Student: The target is a DUF2190 domain-containing protein from Deltaproteobacteria bacterium ADurb.BinA014.

Target sequence: MSQYVETSTKSFIAGATIAANTLVKLTAVGKVETAELDDAPIGVALEPAAANGHVAVKLLNCDGTVKMIAAGAISANAKVYCKNDGKCDDTTSSSEIAVGYALEAAGADGDIIEVLPFISQS

Starting minibinder sequence: MSEEEIIARLLAEGRQIKAERDAGDASPAQADDLERRLDVLYNMAVAYVKSGELSPAKGKDIREMIANRKAQWKPWFDELRS

Folding the sequences together gives this model.
Amino acid sequence: MSQYVETSTKSFIAGATIAANTLVKLTAVGKVETAELDDAPIGVALEPAAANGHVAVKLLNCDGTVKMIAAGAISANAKVYCKNDGKCDDTTSSSEIAVGYALEAAGADGDIIEVLPFISQS
Amino acid sequence: MSEEEIIARLLAEGRQIKAERDAGDASPAQADDLERRLDVLYNMAVAYVKSGELSPAKGKDIREMIANRKAQWKPWFDELRS
């Protein structure tokens, strides 16, 4: 019998409204907010949250895959980066943080795709 | 300045504004200062695109980041000013 490990999911307090399937960053006060392209995201919100509500976040350095919202067209197997609105795509302008590999193509901004998040780096 | 240097400078100011918001005083003056600096940063991105020093696509990304941050922080700004 195999055991599925879900220890990568952690509850946080939302610092502002968060949509499901969006990348989130940790603020200095320990809340999470939707990540923008200049942020270092810690994970993906699994559910929507109101400001000061609880939100389950799947951390990026974990087993399994996670849904993300595409910021544009993405080829399958492309490396994807954190973009605005907690979305991802396969482009980078300078300092966007890579968050994983697309397991399916996205046709357009707004498509929800499965992503293999980054395996831990030493 | 190269496009890469322009992007780096715009993002560094954005990070400084984030750091000050996260550590900041609860005052109307702080809200005014941070919002003003976000507006200046937005307008710098517009100007760099118009001059041809920043590509339209990258300028759009930076302006969206700033606008989203303003919208995300608006309730906090409003509370400080009330």

All structures and outcomes here come from computed models of the interface, not from measurements.

Can you tell me whether the first candidate, with the binder replacement N68L, damages the interface?

Tutor: Yes, predicted binding suffers greatly. N68, on the binder's third helix, hydrogen-bonds to the target's E36 and D85. Leucine's side chain cannot make those bonds, which may be why no reliable binding arrangement emerges.

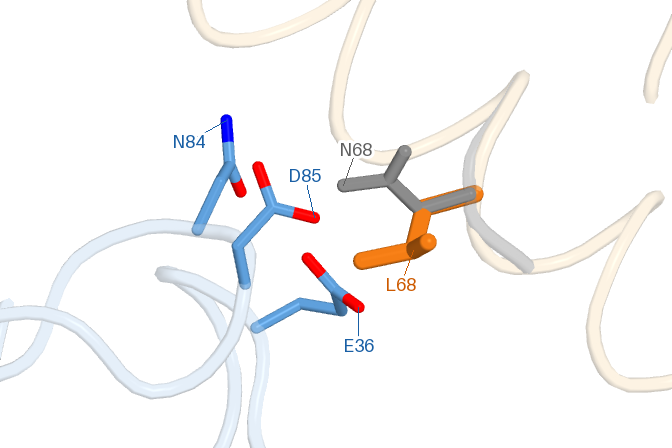
N68L overlaid on the earlier pose near target E36, N84 and D85, with the old side chain gray, the new one orange and target residues blue. The close-ups each come from a single predicted structure, whose polar contacts are dashed; the text counts only contacts that most of the models share.

Student: Do R21Q and D61A leave the target bound more firmly than the starting design does?

Tutor: No, far less firmly in the prediction, with no clear placement. R21, on the first helix, forms a salt bridge with target E33. D61, on the third, forms one with target K83 and rests against L37. Both charges disappear together, so neither replacement can be singled out.

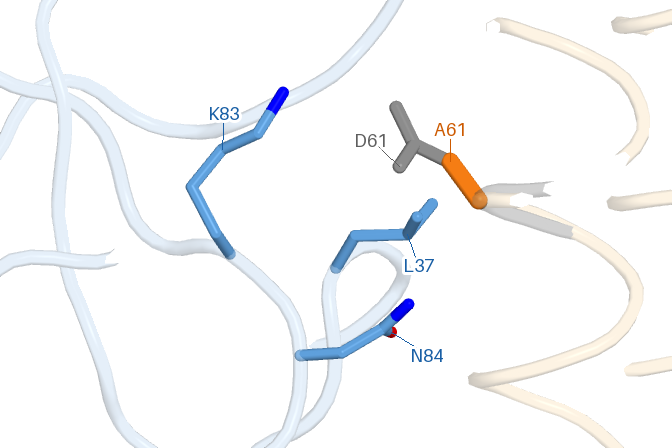
D61A overlaid on the earlier pose, beside target L37, K83 and N84.

Student: Would you expect K18E to help the binder engage the target?

Tutor: No, it is expected to hinder engagement severely. K18, on the first helix, pairs with the target's acidic D38 and D39. Glutamate plausibly turns that attraction into repulsion in this design, and the binder finds no definite position.

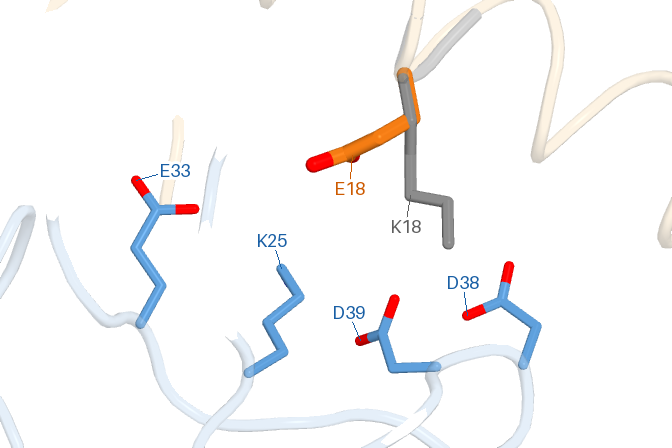
K18E overlaid on the earlier pose, among target K25, E33, D38 and D39.

Student: Do L11V and D61F strengthen the binder's hold?

Tutor: No, computed binding gets much weaker, and the arrangement is uncertain. L11, on the first helix, only grazes the target around D38 and S94. Phenylalanine at 61 removes the salt bridge to target K83 and may crowd the site, though either replacement could be responsible.

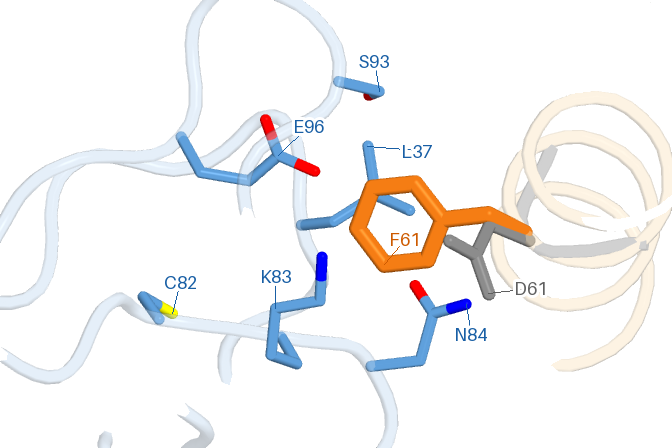
D61F overlaid on the earlier pose, near target L37, K83, N84 and E96.

Student: Does Q72R damage the interface?

Tutor: No, it is predicted to benefit binding. Q72, on the third helix, lies against target E33. Arginine keeps that contact, reaches target A16 and adds a salt bridge to E36, so a long, positive side chain seems to suit this acidic patch. This becomes the best design so far.

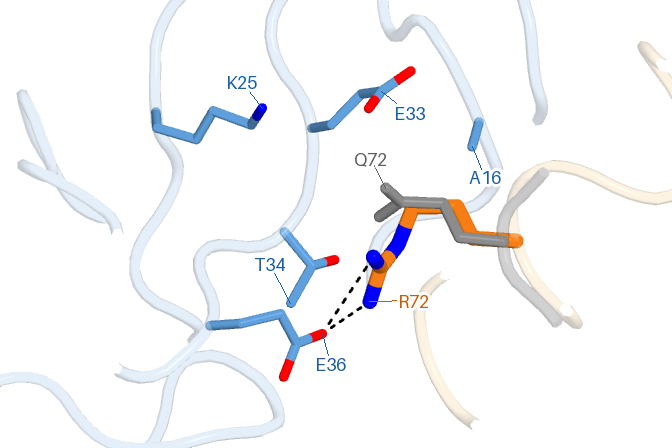
Q72R with target A16, E33, T34 and E36.

Student: I'm curious whether adding L11K leaves the target bound more firmly.

Tutor: No, the model has it bound far less firmly. L11 brushes target L37, D38 and S94, and the lysine version has no dependable placement. Such faint contacts don't explain the loss.

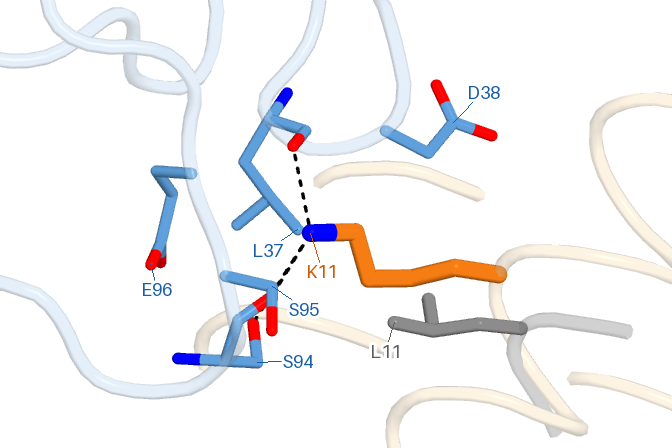
L11K with target L37, D38, S94 and S95.

Student: Would you expect K58S with R72Y to help engagement?

Tutor: No, the pair is predicted to hinder it. On the third helix, S58 trades lysine's packing against target S93 for a hydrogen bond to its backbone. Y72 lies against target T34 and E36, but offers E36 a hydrogen bond instead of a salt bridge. The lost charge pairing may matter, though it isn't isolated.

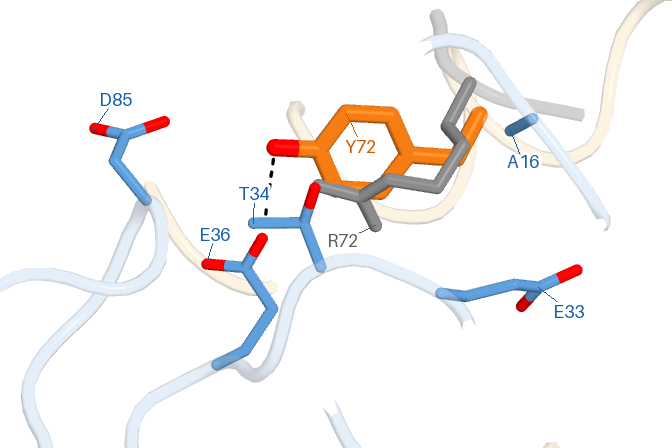
R72Y with target A16, E33, T34 and E36.

Student: Does K18E together with R21K strengthen the hold?

Tutor: Yes, it strengthens predicted binding, and both join R72 in the best design so far. E18 gives up a salt bridge to target D39 and forms one with K25, despite the nearby acids. K21 preserves the pairing with target E33. K18E alone did badly in the starting design, so its effect apparently depends on K21, R72 or both.

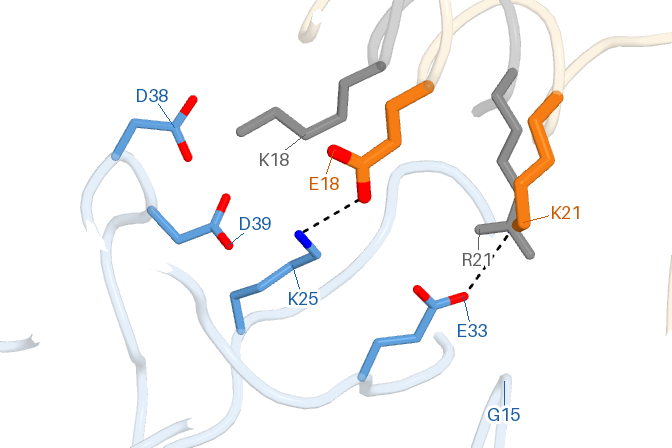
K18E and R21K with target K25, E33, D38 and D39.

Student: Could you tell me whether R69Y damages the interface?

Tutor: Yes, modelled binding suffers badly, and no convincing complex forms. R69, on the third helix, lies against target E36 and makes salt bridges with D38 and D39. A neutral aromatic ring cannot replace that charge pairing.

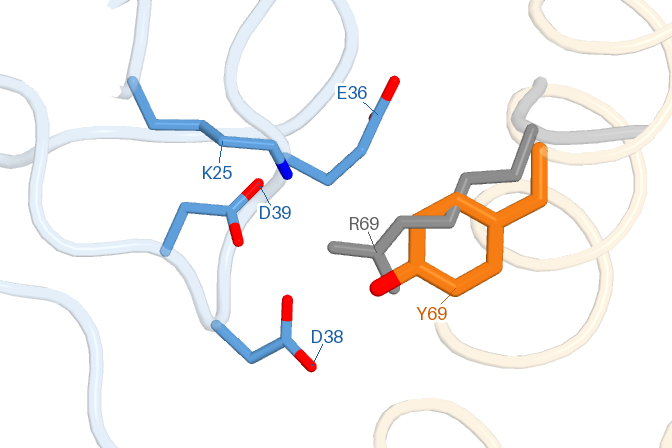
R69Y overlaid on the earlier pose, near target K25, E36, D38 and D39.

Student: Do K58R and D61E leave the target bound more firmly than the best design so far does?

Tutor: No, much less firmly by prediction, with the placement unresolved. K58 touches target S93, while D61 sits against L37 and hydrogen-bonds to N84 and S93. Both charges are preserved, so size or shape may be the problem. A longer acid might also approach target E96 too closely.

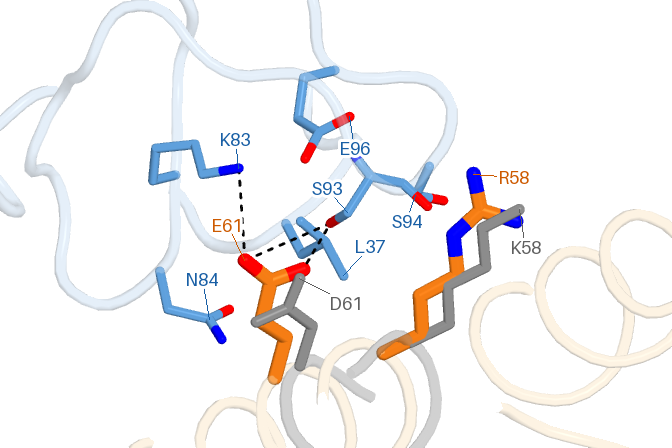
D61E and K58R with target L37, N84, S93 and E96.

Student: Should N68S with R69K help the binder engage?

Tutor: No, computed engagement falls sharply. S68 still hydrogen-bonds to target E36 and D85, but K69 loses the salt bridges to D38 and D39 while remaining near the target's positive K25. This suggests that arginine's reach and branched tip matter beyond its charge, although the serine may contribute.

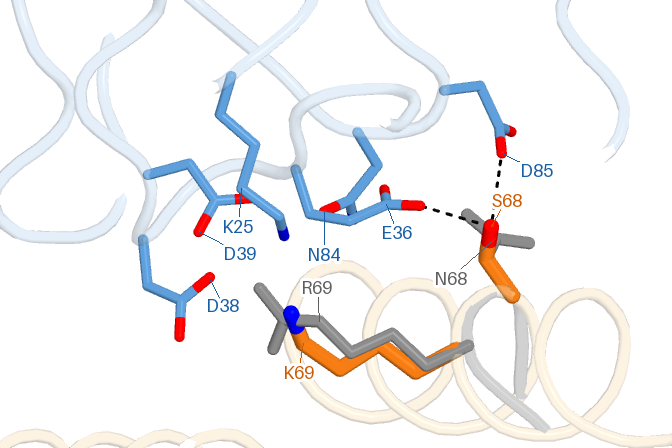
R69K and N68S with target K25, E36, D38, D39 and D85.

Student: Does R69E strengthen the hold on the target?

Tutor: No, predicted binding gets far weaker, with no settled arrangement. Target K25 is nearby as a possible partner, but so are D38 and D39, which pair with arginine and would probably repel glutamate.

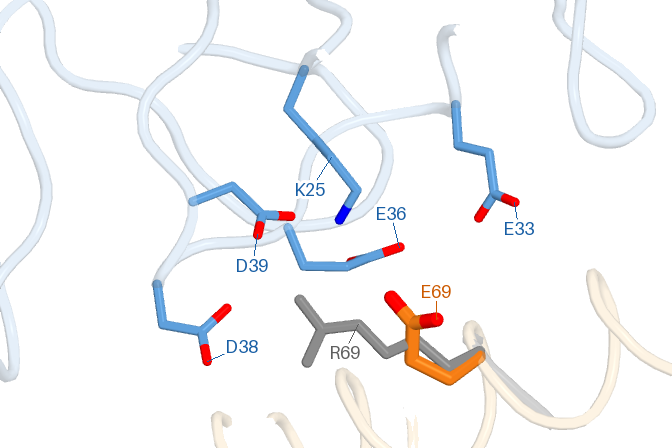
R69E overlaid on the earlier pose, near target K25, D38 and D39.

Student: Would R15N with E64G damage the interface?

Tutor: Yes, binding is expected to suffer greatly, and the binder's position becomes uncertain. R15, on the first helix, only skims target D38, and E64, on the third, skims target N84, so contacts explain little. Glycine and asparagine are poor helix formers, which is one possible cause.

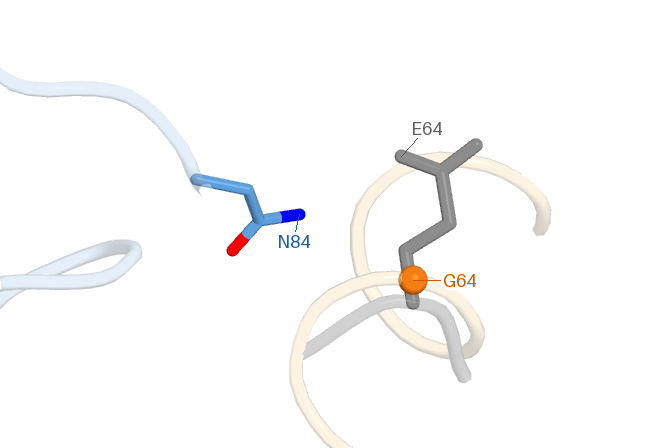
E64G beside target N84.

Student: I'm curious whether I7H and D61N leave the target more firmly bound.

Tutor: No, less firmly in the model. Position 7, on the first helix, makes only glancing contact either way. N61 keeps the contacts with target L37 and N84 but loses the hydrogen bond to S93, and binder M65 loses its packing against target D38. Those losses may outweigh a new salt bridge from binder R15 to D38.

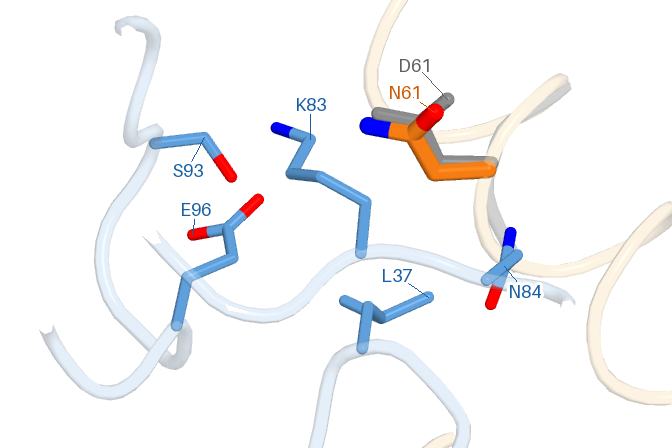
D61N with target L37, N84, S93 and E96.

Student: Would you expect M65A and R69A to help engagement?

Tutor: No, they are predicted to hinder it greatly, leaving no trustworthy placement. M65, on the third helix, lies across target E36, L37 and D38. Alanines are probably too short to cover that stretch, and R69's salt bridges go as well.

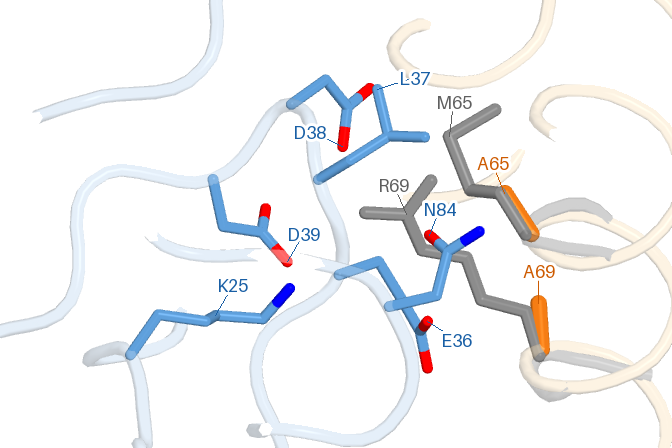
R69A and M65A overlaid on the earlier pose, near target E36, L37, D38 and D39.

Student: Do M65W and N68R strengthen the hold?

Tutor: No, modelled binding gets much weaker, without a clear binding mode. Flexible M65 and compact N68 both fit against target E36. Larger side chains may overcrowd that spot, even though arginine's charge complements it.

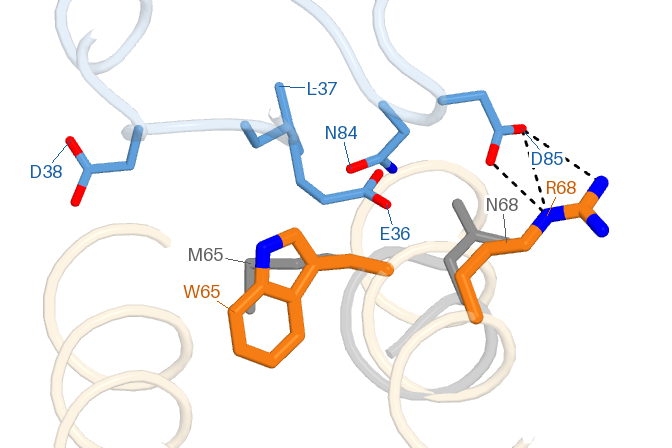
M65W and N68R with target E36, L37, D38 and D85.

Student: Can you tell me whether E18Y with R72I damages the interface?

Tutor: Yes, predicted binding suffers heavily. The salt bridges from E18 to target K25 and from R72 to target E36 vanish. The binder sits differently, with Y18 against target L116 and I72 against C62 and D63, suggesting that those charges help orient it.

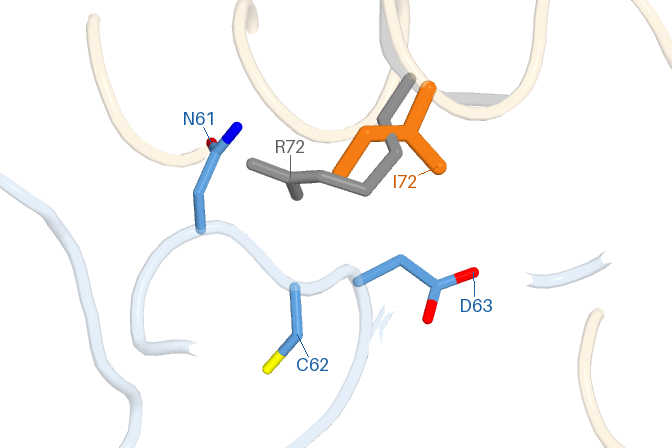
R72I with the old binder overlaid on the new pose, near target N61, C62 and D63.

Student: Do E64S and R69G leave the target bound more firmly?

Tutor: No, far less firmly as computed, with no reliable fit. E64 hardly meets the target, whereas glycine at 69 removes the pairing with target D38 and D39 and may loosen the helix. That agrees with the other replacements of R69, though E64S isn't tested alone.

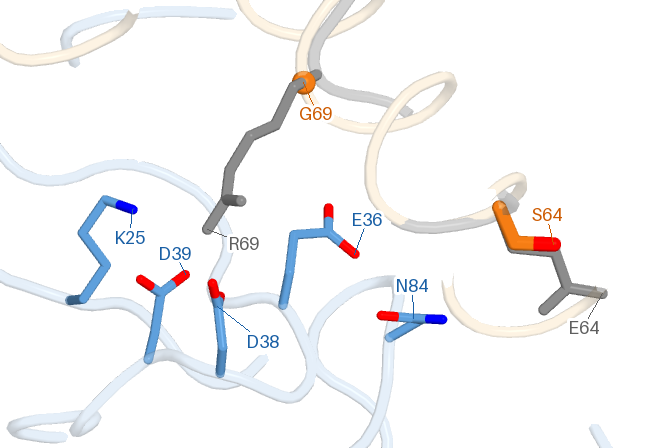
R69G and E64S overlaid on the earlier pose, near target D38, D39 and N84.

Student: Would you expect L11K with G14K to help engagement?

Tutor: Yes, the pair is predicted to help greatly, and both are kept. K11 retains leucine's packing against target D38 and adds hydrogen bonds to S94. Further along the first helix, G14 has no steady contact, but K14 forms a salt bridge with D38. Binder K21 and D22 also gain hydrogen bonds to the target backbone at G15 and A28. L11K alone did badly before positions 18 and 21 changed, so its success here may depend on K14, those changes or both.

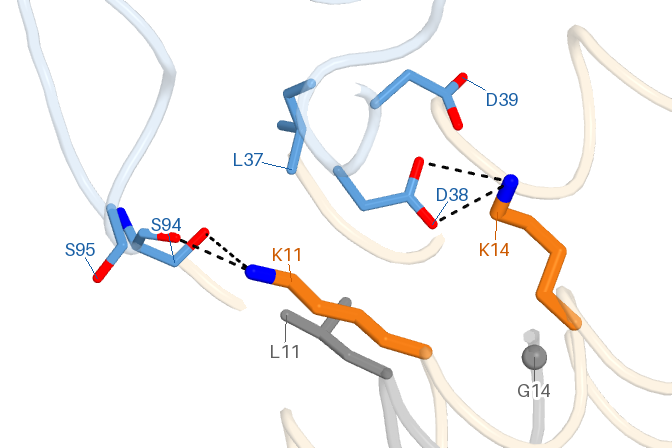
L11K and G14K with target L37, D38, D39 and S94.

Student: Which design is best overall?

Tutor: The one carrying L11K, G14K, K18E, R21K and Q72R. It is predicted to bind far better than the start, with a confidently modelled interface.

Final sequence: MSEEEIIARLKAEKRQIEAEKDAGDASPAQADDLERRLDVLYNMAVAYVKSGELSPAKGKDIREMIANRKARWKPWFDELRS

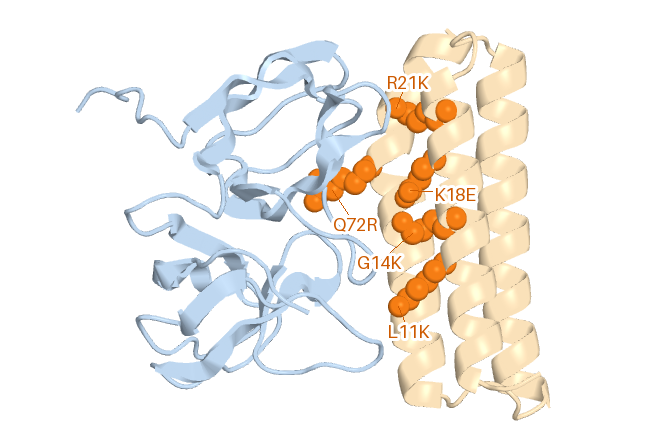
The final complex, with the target pale blue, the binder pale orange and side chains that differ from the start as orange spheres.

Student: What does this target want from a binder?

Tutor: The predictions favor carefully placed positive and polar side chains facing a largely acidic surface. On the binder's first helix, they favor K11 and K14 together around target D38 and S94, with E18 opposite K25 and K21 opposite E33. These work in combination, since L11K and K18E each fare badly alone.

On the third helix, they favor aspartate at 61 against target L37, N84 and S93, flexible methionine at 65 over E36 and D38, and a compact hydrogen-bonding asparagine at 68 beside E36. Arginine is preferred at 69 and 72, although its partners shift: in the final model, R69 pairs with target E33 and D39, and R72 with D85.

The predictions argue against replacing R69, even with lysine, and against leucine at 68. Bulkier residues at 61, 65 or 68, neutral ones at 72 and new helical glycines also look unfavorable, though that evidence comes mostly from paired replacements.